Client: A tyrosine near the target's N terminus lies against two loops of my nanobody. The target is a DUF1292 domain-containing protein from Clostridiaceae.

Target sequence: MKDKIYSFRNENGDLLSYIVKEQLSVNSNDYIIMTPEKNKSKIEVYKYNYDEDNEALELVDDEKTIKMLKTISKVM

Starting nanobody: QVQLQESGGGLVQPGGSLRLSCAASGFTIDNYIMGWFRQAPGKEREFVAASILILDITNYADSVKGRFTISTDNAKNTVYLQMNSLNSGDTAVYYCAAGEPLSPRRLRWSDLDYWGQGTQVTVSS

This is the structural model for those sequences.
């Protein structure tokens, strides 16, 4: 089974690739749990935010949210 | 060379349906943000629907929720907009647009890189 790879360019134009490990929807919030392809021991959580003008994928570093997600996640 | 070509527009009666197609070339749609927008005469272009295909995330404008469905055929590198229960407020030129994947920062609709030429949808009374 092939890994799902999400790739994007940073401010310097470098291509960064992440392995998508899990996607969770909790209280109408969408979270994507990913690990850098170059450092598979590291787990990063992103929150998908949107409105009709904007979409964003923002790194989650809030301790309350991380603790909550750990109770639900299969990969954290 | 990146190109987006819309098709499937036309004249339809109220309550009718249409399926718009957006054939993409020069890139593979699965790792892109693909979206549909529309512009009625004398109005600003407005968001209709968008999807981050690799993440299976899809969003719709409130005015079309439950009536319109975005979908894909990866083998044809094509995005569709199924439009049901059409009414006169849906009359517009519909545009397909594409953007490179989101960075860890906000993407604005003005930041989408590629736009098609548009296809006319007219809902006659």
């Amino acid at each position: 089974m092939k890994d799902k790879i999400y790739s994007f360019r940073n401010e310097n134009g470098d291509l960064l690739s992440y392995i998508v490990k899990e996607q969770l929807s909790v209280n109408s919030n969408d979270y994507i749990i990913m690990t850098p392809e170059k450092n598979k021991s590291k787990i990063e959580v992103y929150k998908y935010n949107y409105d009709e003008d904007n979409e964003a994928l923002e790194l989650v570093d809030d301790e309350k949210t991380i603790k909550m997600l750990k109770t639900i996640s299969k990969v954290m | 060379q990146v190109q987006l070509q819309e098709s499937g527009g036309g004249l339809v009666q109220p309550g009718g349906s249409l399926r718009l197609s957006c054939a993409a070339s020069g890139f593979t749609i699965d790792n892109y943000i693909m979206g549909w927008f529309r512009q009625a005469p004398g109005k600003e272009r407005e968001f209709v629907a968008a999807s981050i295909l690799i993440l299976d995330i899809t969003n719709y404008a409130d005015s079309v929720k439950g009536r319109f469905t975005i979908s894909t055929d990866n083998a044809k590198n094509t995005v569709y907009l199924q439009m049901n229960s059409l009414n006169s407020g849906d009359t517009a030129v519909y545009y397909c647009a594409a953007g490179e994947p989101l960075s860890p920062r906000r993407l604005r609709w003005s930041d989408l890189d590629y736009w098609g030429q548009g296809t006319q949808v007219t809902v006659s009374s």

Consultant: Structures and binding outcomes here are computed estimates, untested by experiment. Numbering runs sequentially along each chain, with no antibody scheme.

Client: The first round makes binder substitutions S103A and P104G in CDR3. Both original residues touch target F8, and the proline also meets Y46. Is the pair predicted to enhance affinity, reduce it or leave it alone?

Consultant: It is predicted to be affinity-neutral, so the starting design remains the parent, the best so far. Binder P101 and A103 gain backbone hydrogen bonds with target R9, as does G104 with target L57, and binder E100 forms a salt bridge to R9. Losing the proline's packing may offset this.

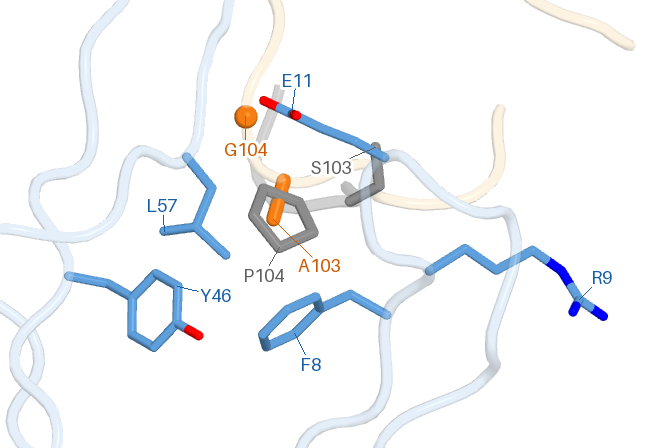
S103A and P104G, with old side chains gray, new ones orange, and target F8, R9, Y46 and L57 blue. Dashes in these pictures mark polar contacts in a single prediction; the text goes by what most predictions agree on, which may be fewer bonds.

Client: Binder R105 only grazes target E11, E55, A56 and L57. Is R105Y a predicted improvement?

Consultant: No, roughly equal, and the parent stays. Y105 pairs backbones with target L57, and similar bonds to target R9 appear, apparently without net benefit.

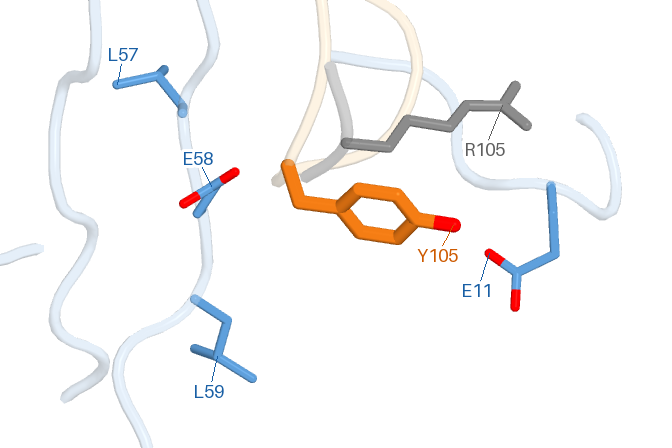
R105Y beside target E11, L57 and E58.

Client: Binder L55 rests on target Y6 and I32, its backbone bonding to Q23, and binder P101 also touches Y6. What do L55K and P101Y do to the interaction?

Consultant: They are predicted to loosen it. The variant cannot be placed reliably. A charge on that hydrophobic patch could be costly, but either substitution may be responsible.

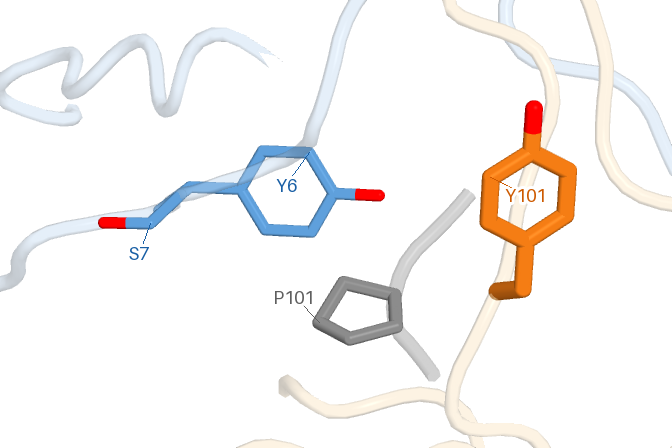
P101Y laid onto the parent's pose, near target Y6 and S7.

Client: Binder I33, in CDR1, skims target E55, while I57, in CDR2, lies against target Y48. Does the I33G, I57S variant retain less affinity?

Consultant: Yes, it is expected to retain less, and its placement is uncertain. Removing two branched hydrophobic side chains may cost packing or loop support.

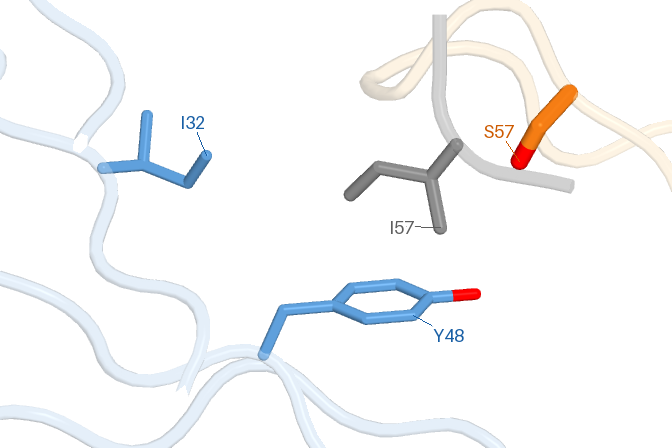
I57S near target I32 and Y48.

Client: Binder L107 pairs backbones with target E55. Does L107V lose or gain affinity?

Consultant: Neither, by prediction, so the parent stands. Valine keeps the bond, which needs no particular side chain.

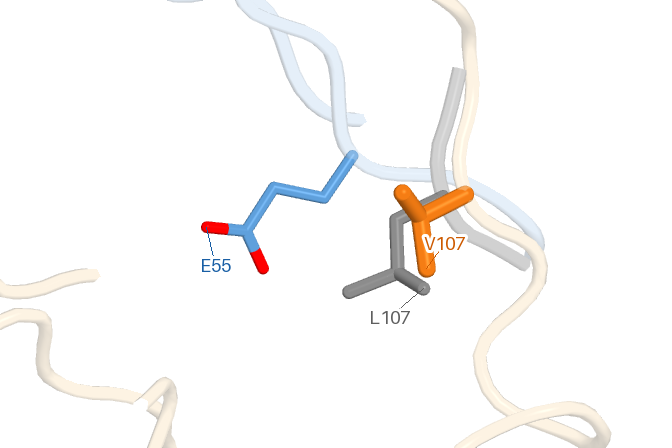
L107V beside target E55.

Client: Back at the binder pair lying over target F8 and Y46, how would you categorise S103E with P104A?

Consultant: Affinity-neutral in the model, and not kept. E103 covers both target rings, A104 bonds to the backbone of target L57, and the links to target R9 recur. This looks like an even exchange of contacts.

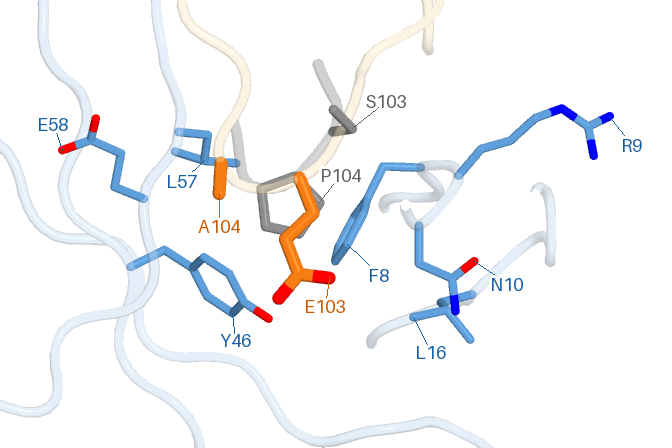
S103E and P104A among target F8, R9, Y46 and L57.

Client: In CDR2, A50 hardly reaches target E55, and I54 leans on target Y6. Do A50Y and I54G improve on the parent?

Consultant: No, they are a predicted step backward, with no dependable binding geometry. Tyrosine might crowd its neighbors, or glycine might slacken the loop.

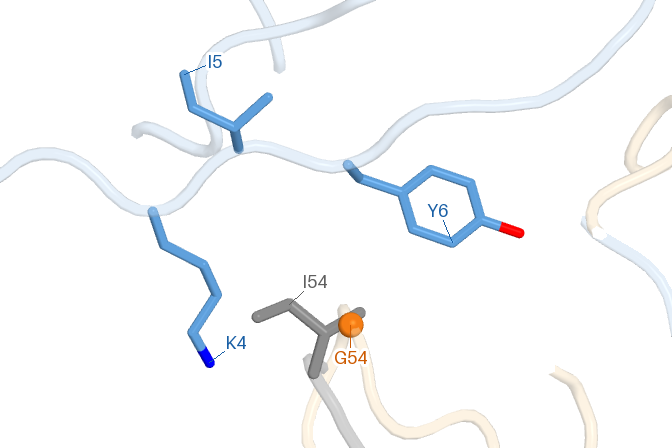
I54G near target K4, I5 and Y6.

Client: What does I54K alone do at that same contact with target Y6?

Consultant: It greatly tightens the predicted interaction and becomes the parent. Binder K54 still lies on Y6, and adds hydrogen bonds from its backbone to target K4 and to the backbone of target I5. Lysine's long stem and polar tip may suit this strand. The binder also shifts, bringing its N31 and I52 onto Y6 and losing some bonds elsewhere, so the gain may not be purely local.

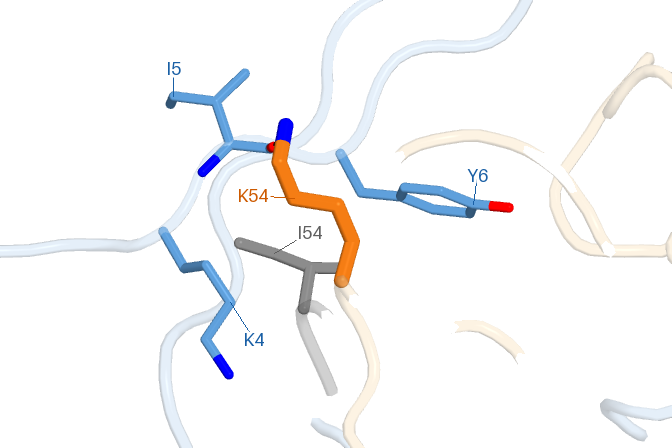
I54K with target K4, I5 and Y6.

Client: Binder W109 now touches target E52 and A56 and bonds to the N49 backbone. Does W109R retain less affinity?

Consultant: Yes, far less is predicted. Arginine bonds to the target backbone from D51 to D53, but the pose moves and binder D56 loses its salt bridge to target K4. A positive charge seems a poor replacement for the broad ring, even beside acidic residues.

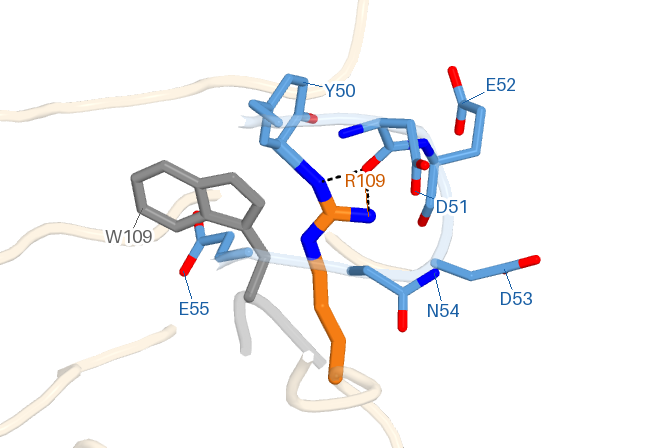
W109R near target D51, E52 and D53, with the old binder laid onto the new pose.

Client: Binder L55 still covers target Y6 and I32, and binder R108 meets target E55. Do L55N and R108H lose or gain affinity?

Consultant: They lose a great deal of predicted affinity, and no clear pose emerges. A polar replacement for L55 is again a suspect, though again not isolated.

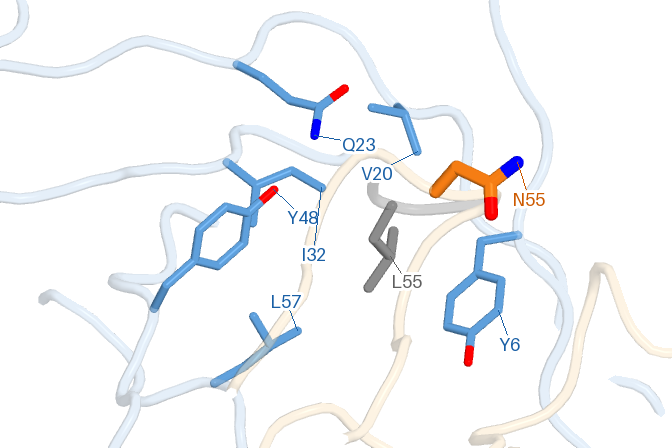
L55N laid onto the parent's pose, among target Y6, Q23, I32 and Y48.

Client: Binder L102 brushes target F8, R9 and N10, and binder R106 brushes target E11 and E55. Which category fits L102F with R106H?

Consultant: Affinity-reducing, as modelled. Both remain peripheral, so their own contacts explain little, although the binder's salt bridge to target K4 disappears.

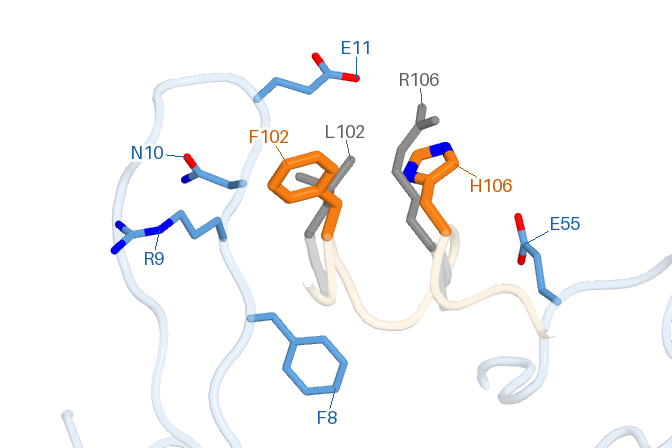
L102F and R106H near target F8, R9 and E55.

Client: In this parent, L107 nestles against target Y6, F8 and L57 and pairs backbones with A56. Is L107R an improvement?

Consultant: No, a large predicted step backward. The backbone bond survives but the packing goes, probably because this hydrophobic cluster accommodates a charge poorly.

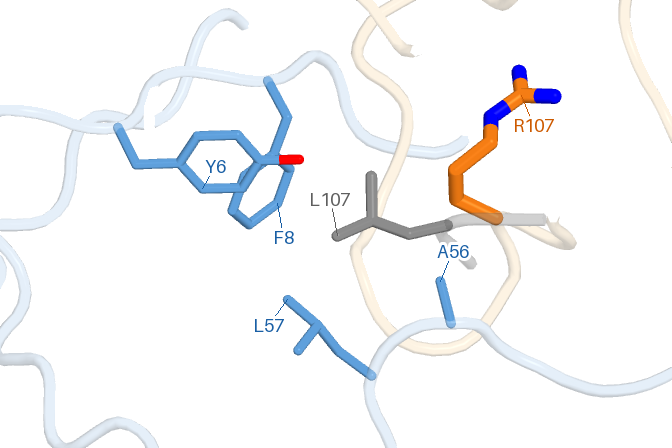
L107R with target Y6, F8, A56 and L57.

Client: Binder P104 now sits among target F8, Y18, M34 and Y46. What does P104V do?

Consultant: It sharply loosens the modelled interaction, leaving no trustworthy pose. Glycine and alanine are tolerated in the paired substitutions on the starting design, so the cause may be valine's branching or this parent's different seating.

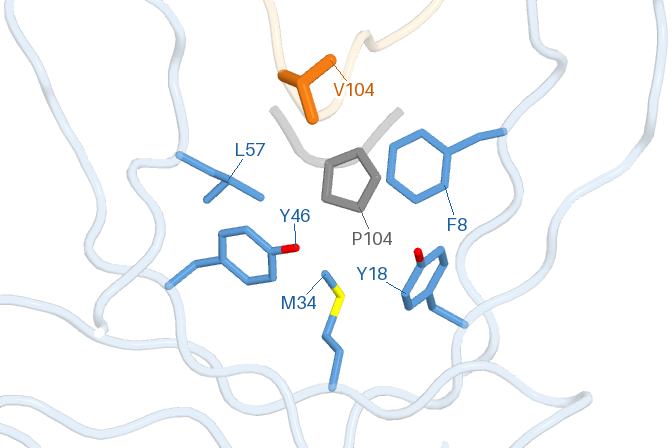
P104V laid onto the parent's pose, among target F8, Y18, M34 and Y46.

Client: Binder L102 and S103 both make only glancing contact around target F8. Does the L102R, S103A variant retain less affinity?

Consultant: No, it is predicted to hold more, and becomes the parent. The pose shifts, with A103 settling on F8 and pairing backbones with target R9, while R102 stays marginal. Alanine has the clearer contacts, but that bond also appears in unimproved variants, and neither substitution can take sole credit.

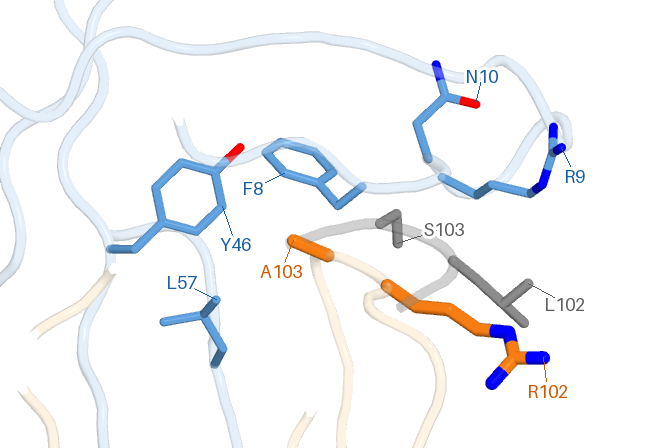
L102R and S103A near target F8, R9 and N10.

Client: Binder I57 touches target Y48. Binder W109 now lies across target D53, N54 and E55, bonding to the D51 and D53 backbones. Do I57Y and W109P lose or gain affinity?

Consultant: They lose heavily in the prediction. In a shifted pose, Y57 reaches target Y48, Y50 and A56, but P109 has no lasting contact. Losing tryptophan's ring and backbone NH plausibly outweighs the added packing.

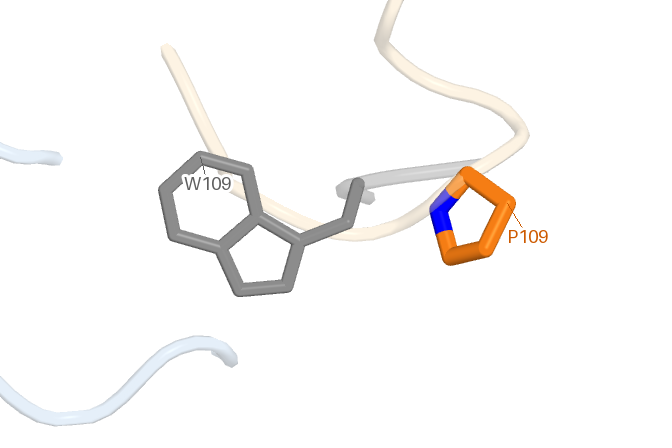
W109P, with the old binder laid onto the new pose.

Client: Binder R105 now hydrogen-bonds to target Y6, forms a salt bridge with E55 and pairs backbones with L57. How would you categorise R105V?

Consultant: As predicted to reduce affinity. Valine touches only target E11. Arginine's reach and charge probably matter once it is engaged, unlike in the starting pose.

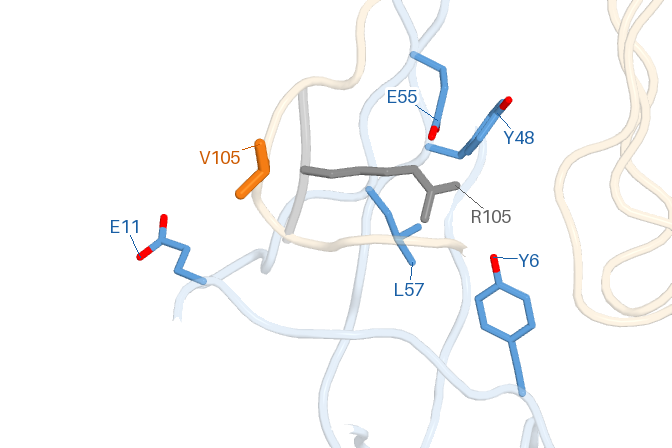
R105V with target Y6, E11, E55 and L57.

Client: With binder W109 spread over target D53 to E55, is W109R an improvement on this parent?

Consultant: No, it is a major step backward in the model. Arginine finds no stable partner, and binder R105 loses its bond to target Y6. Tryptophan appears to anchor this end of CDR3.

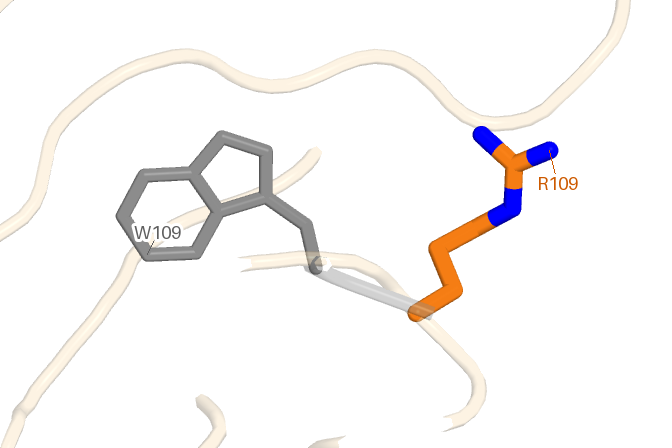
W109R, with the old binder laid onto the new pose.

Client: Binder I52 only skirts target Y6, Y48 and E55. What does I52P do to the interaction?

Consultant: It is predicted to tighten it, and is kept. P52 rests against Y48, while binder K54, I57 and E100 gain packing on target K4, D30 and R9 respectively, though a few other contacts go. Proline may hold CDR2 in a better-fitting shape.

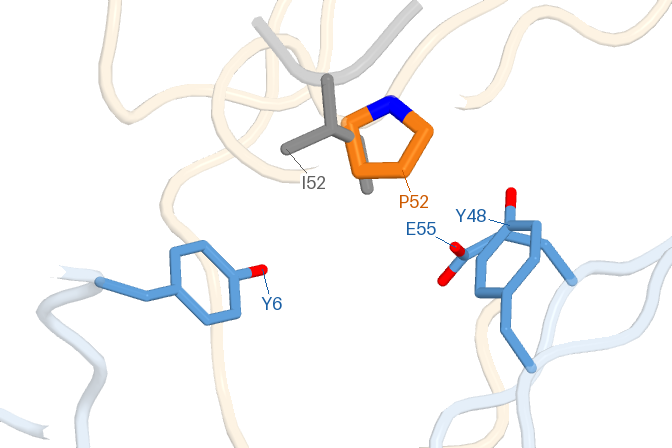
I52P beside target Y6, Y48 and E55.

Client: Which design comes out best overall?

Consultant: The one carrying I52P, I54K, L102R and S103A. It is predicted to bind far better than the start, with a confidently modelled interface.

Final sequence: QVQLQESGGGLVQPGGSLRLSCAASGFTIDNYIMGWFRQAPGKEREFVAASPLKLDITNYADSVKGRFTISTDNAKNTVYLQMNSLNSGDTAVYYCAAGEPRAPRRLRWSDLDYWGQGTQVTVSS

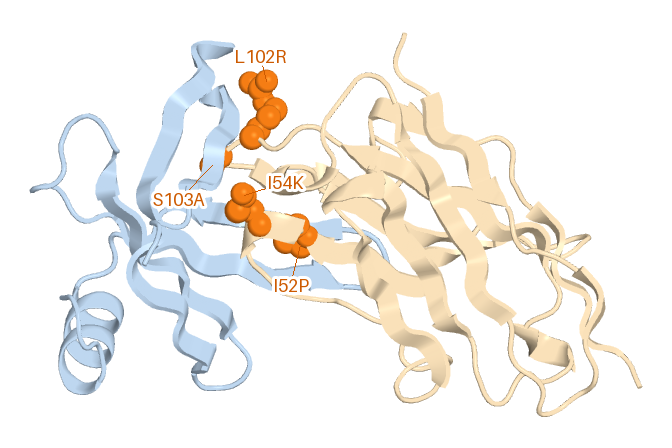
The final complex, with the target pale blue, the binder pale orange and side chains that differ from the start as orange spheres.

Client: What does this target want from a binder?

Consultant: The predictions favor covering its aromatic strand residues, with polar bonds around them. In CDR2, that means proline at 52 and a hydrophobic residue at 57 against target Y48, leucine at 55 on target Y6 and I32, and lysine at 54 along target K4 to Y6.

In CDR3, they favor alanine at 103 on target F8 and Y46, in company with R102, plus arginine at 105 reaching target Y6 and E55, and tryptophan at 109 across target D53 to E55.

They disfavor arginine at binder positions 107 and 109, despite the acidic residues nearby, and valine at 104 or 105. Polar residues at 55 and very small ones at 54 or 57 also look risky, though that evidence comes only from paired substitutions.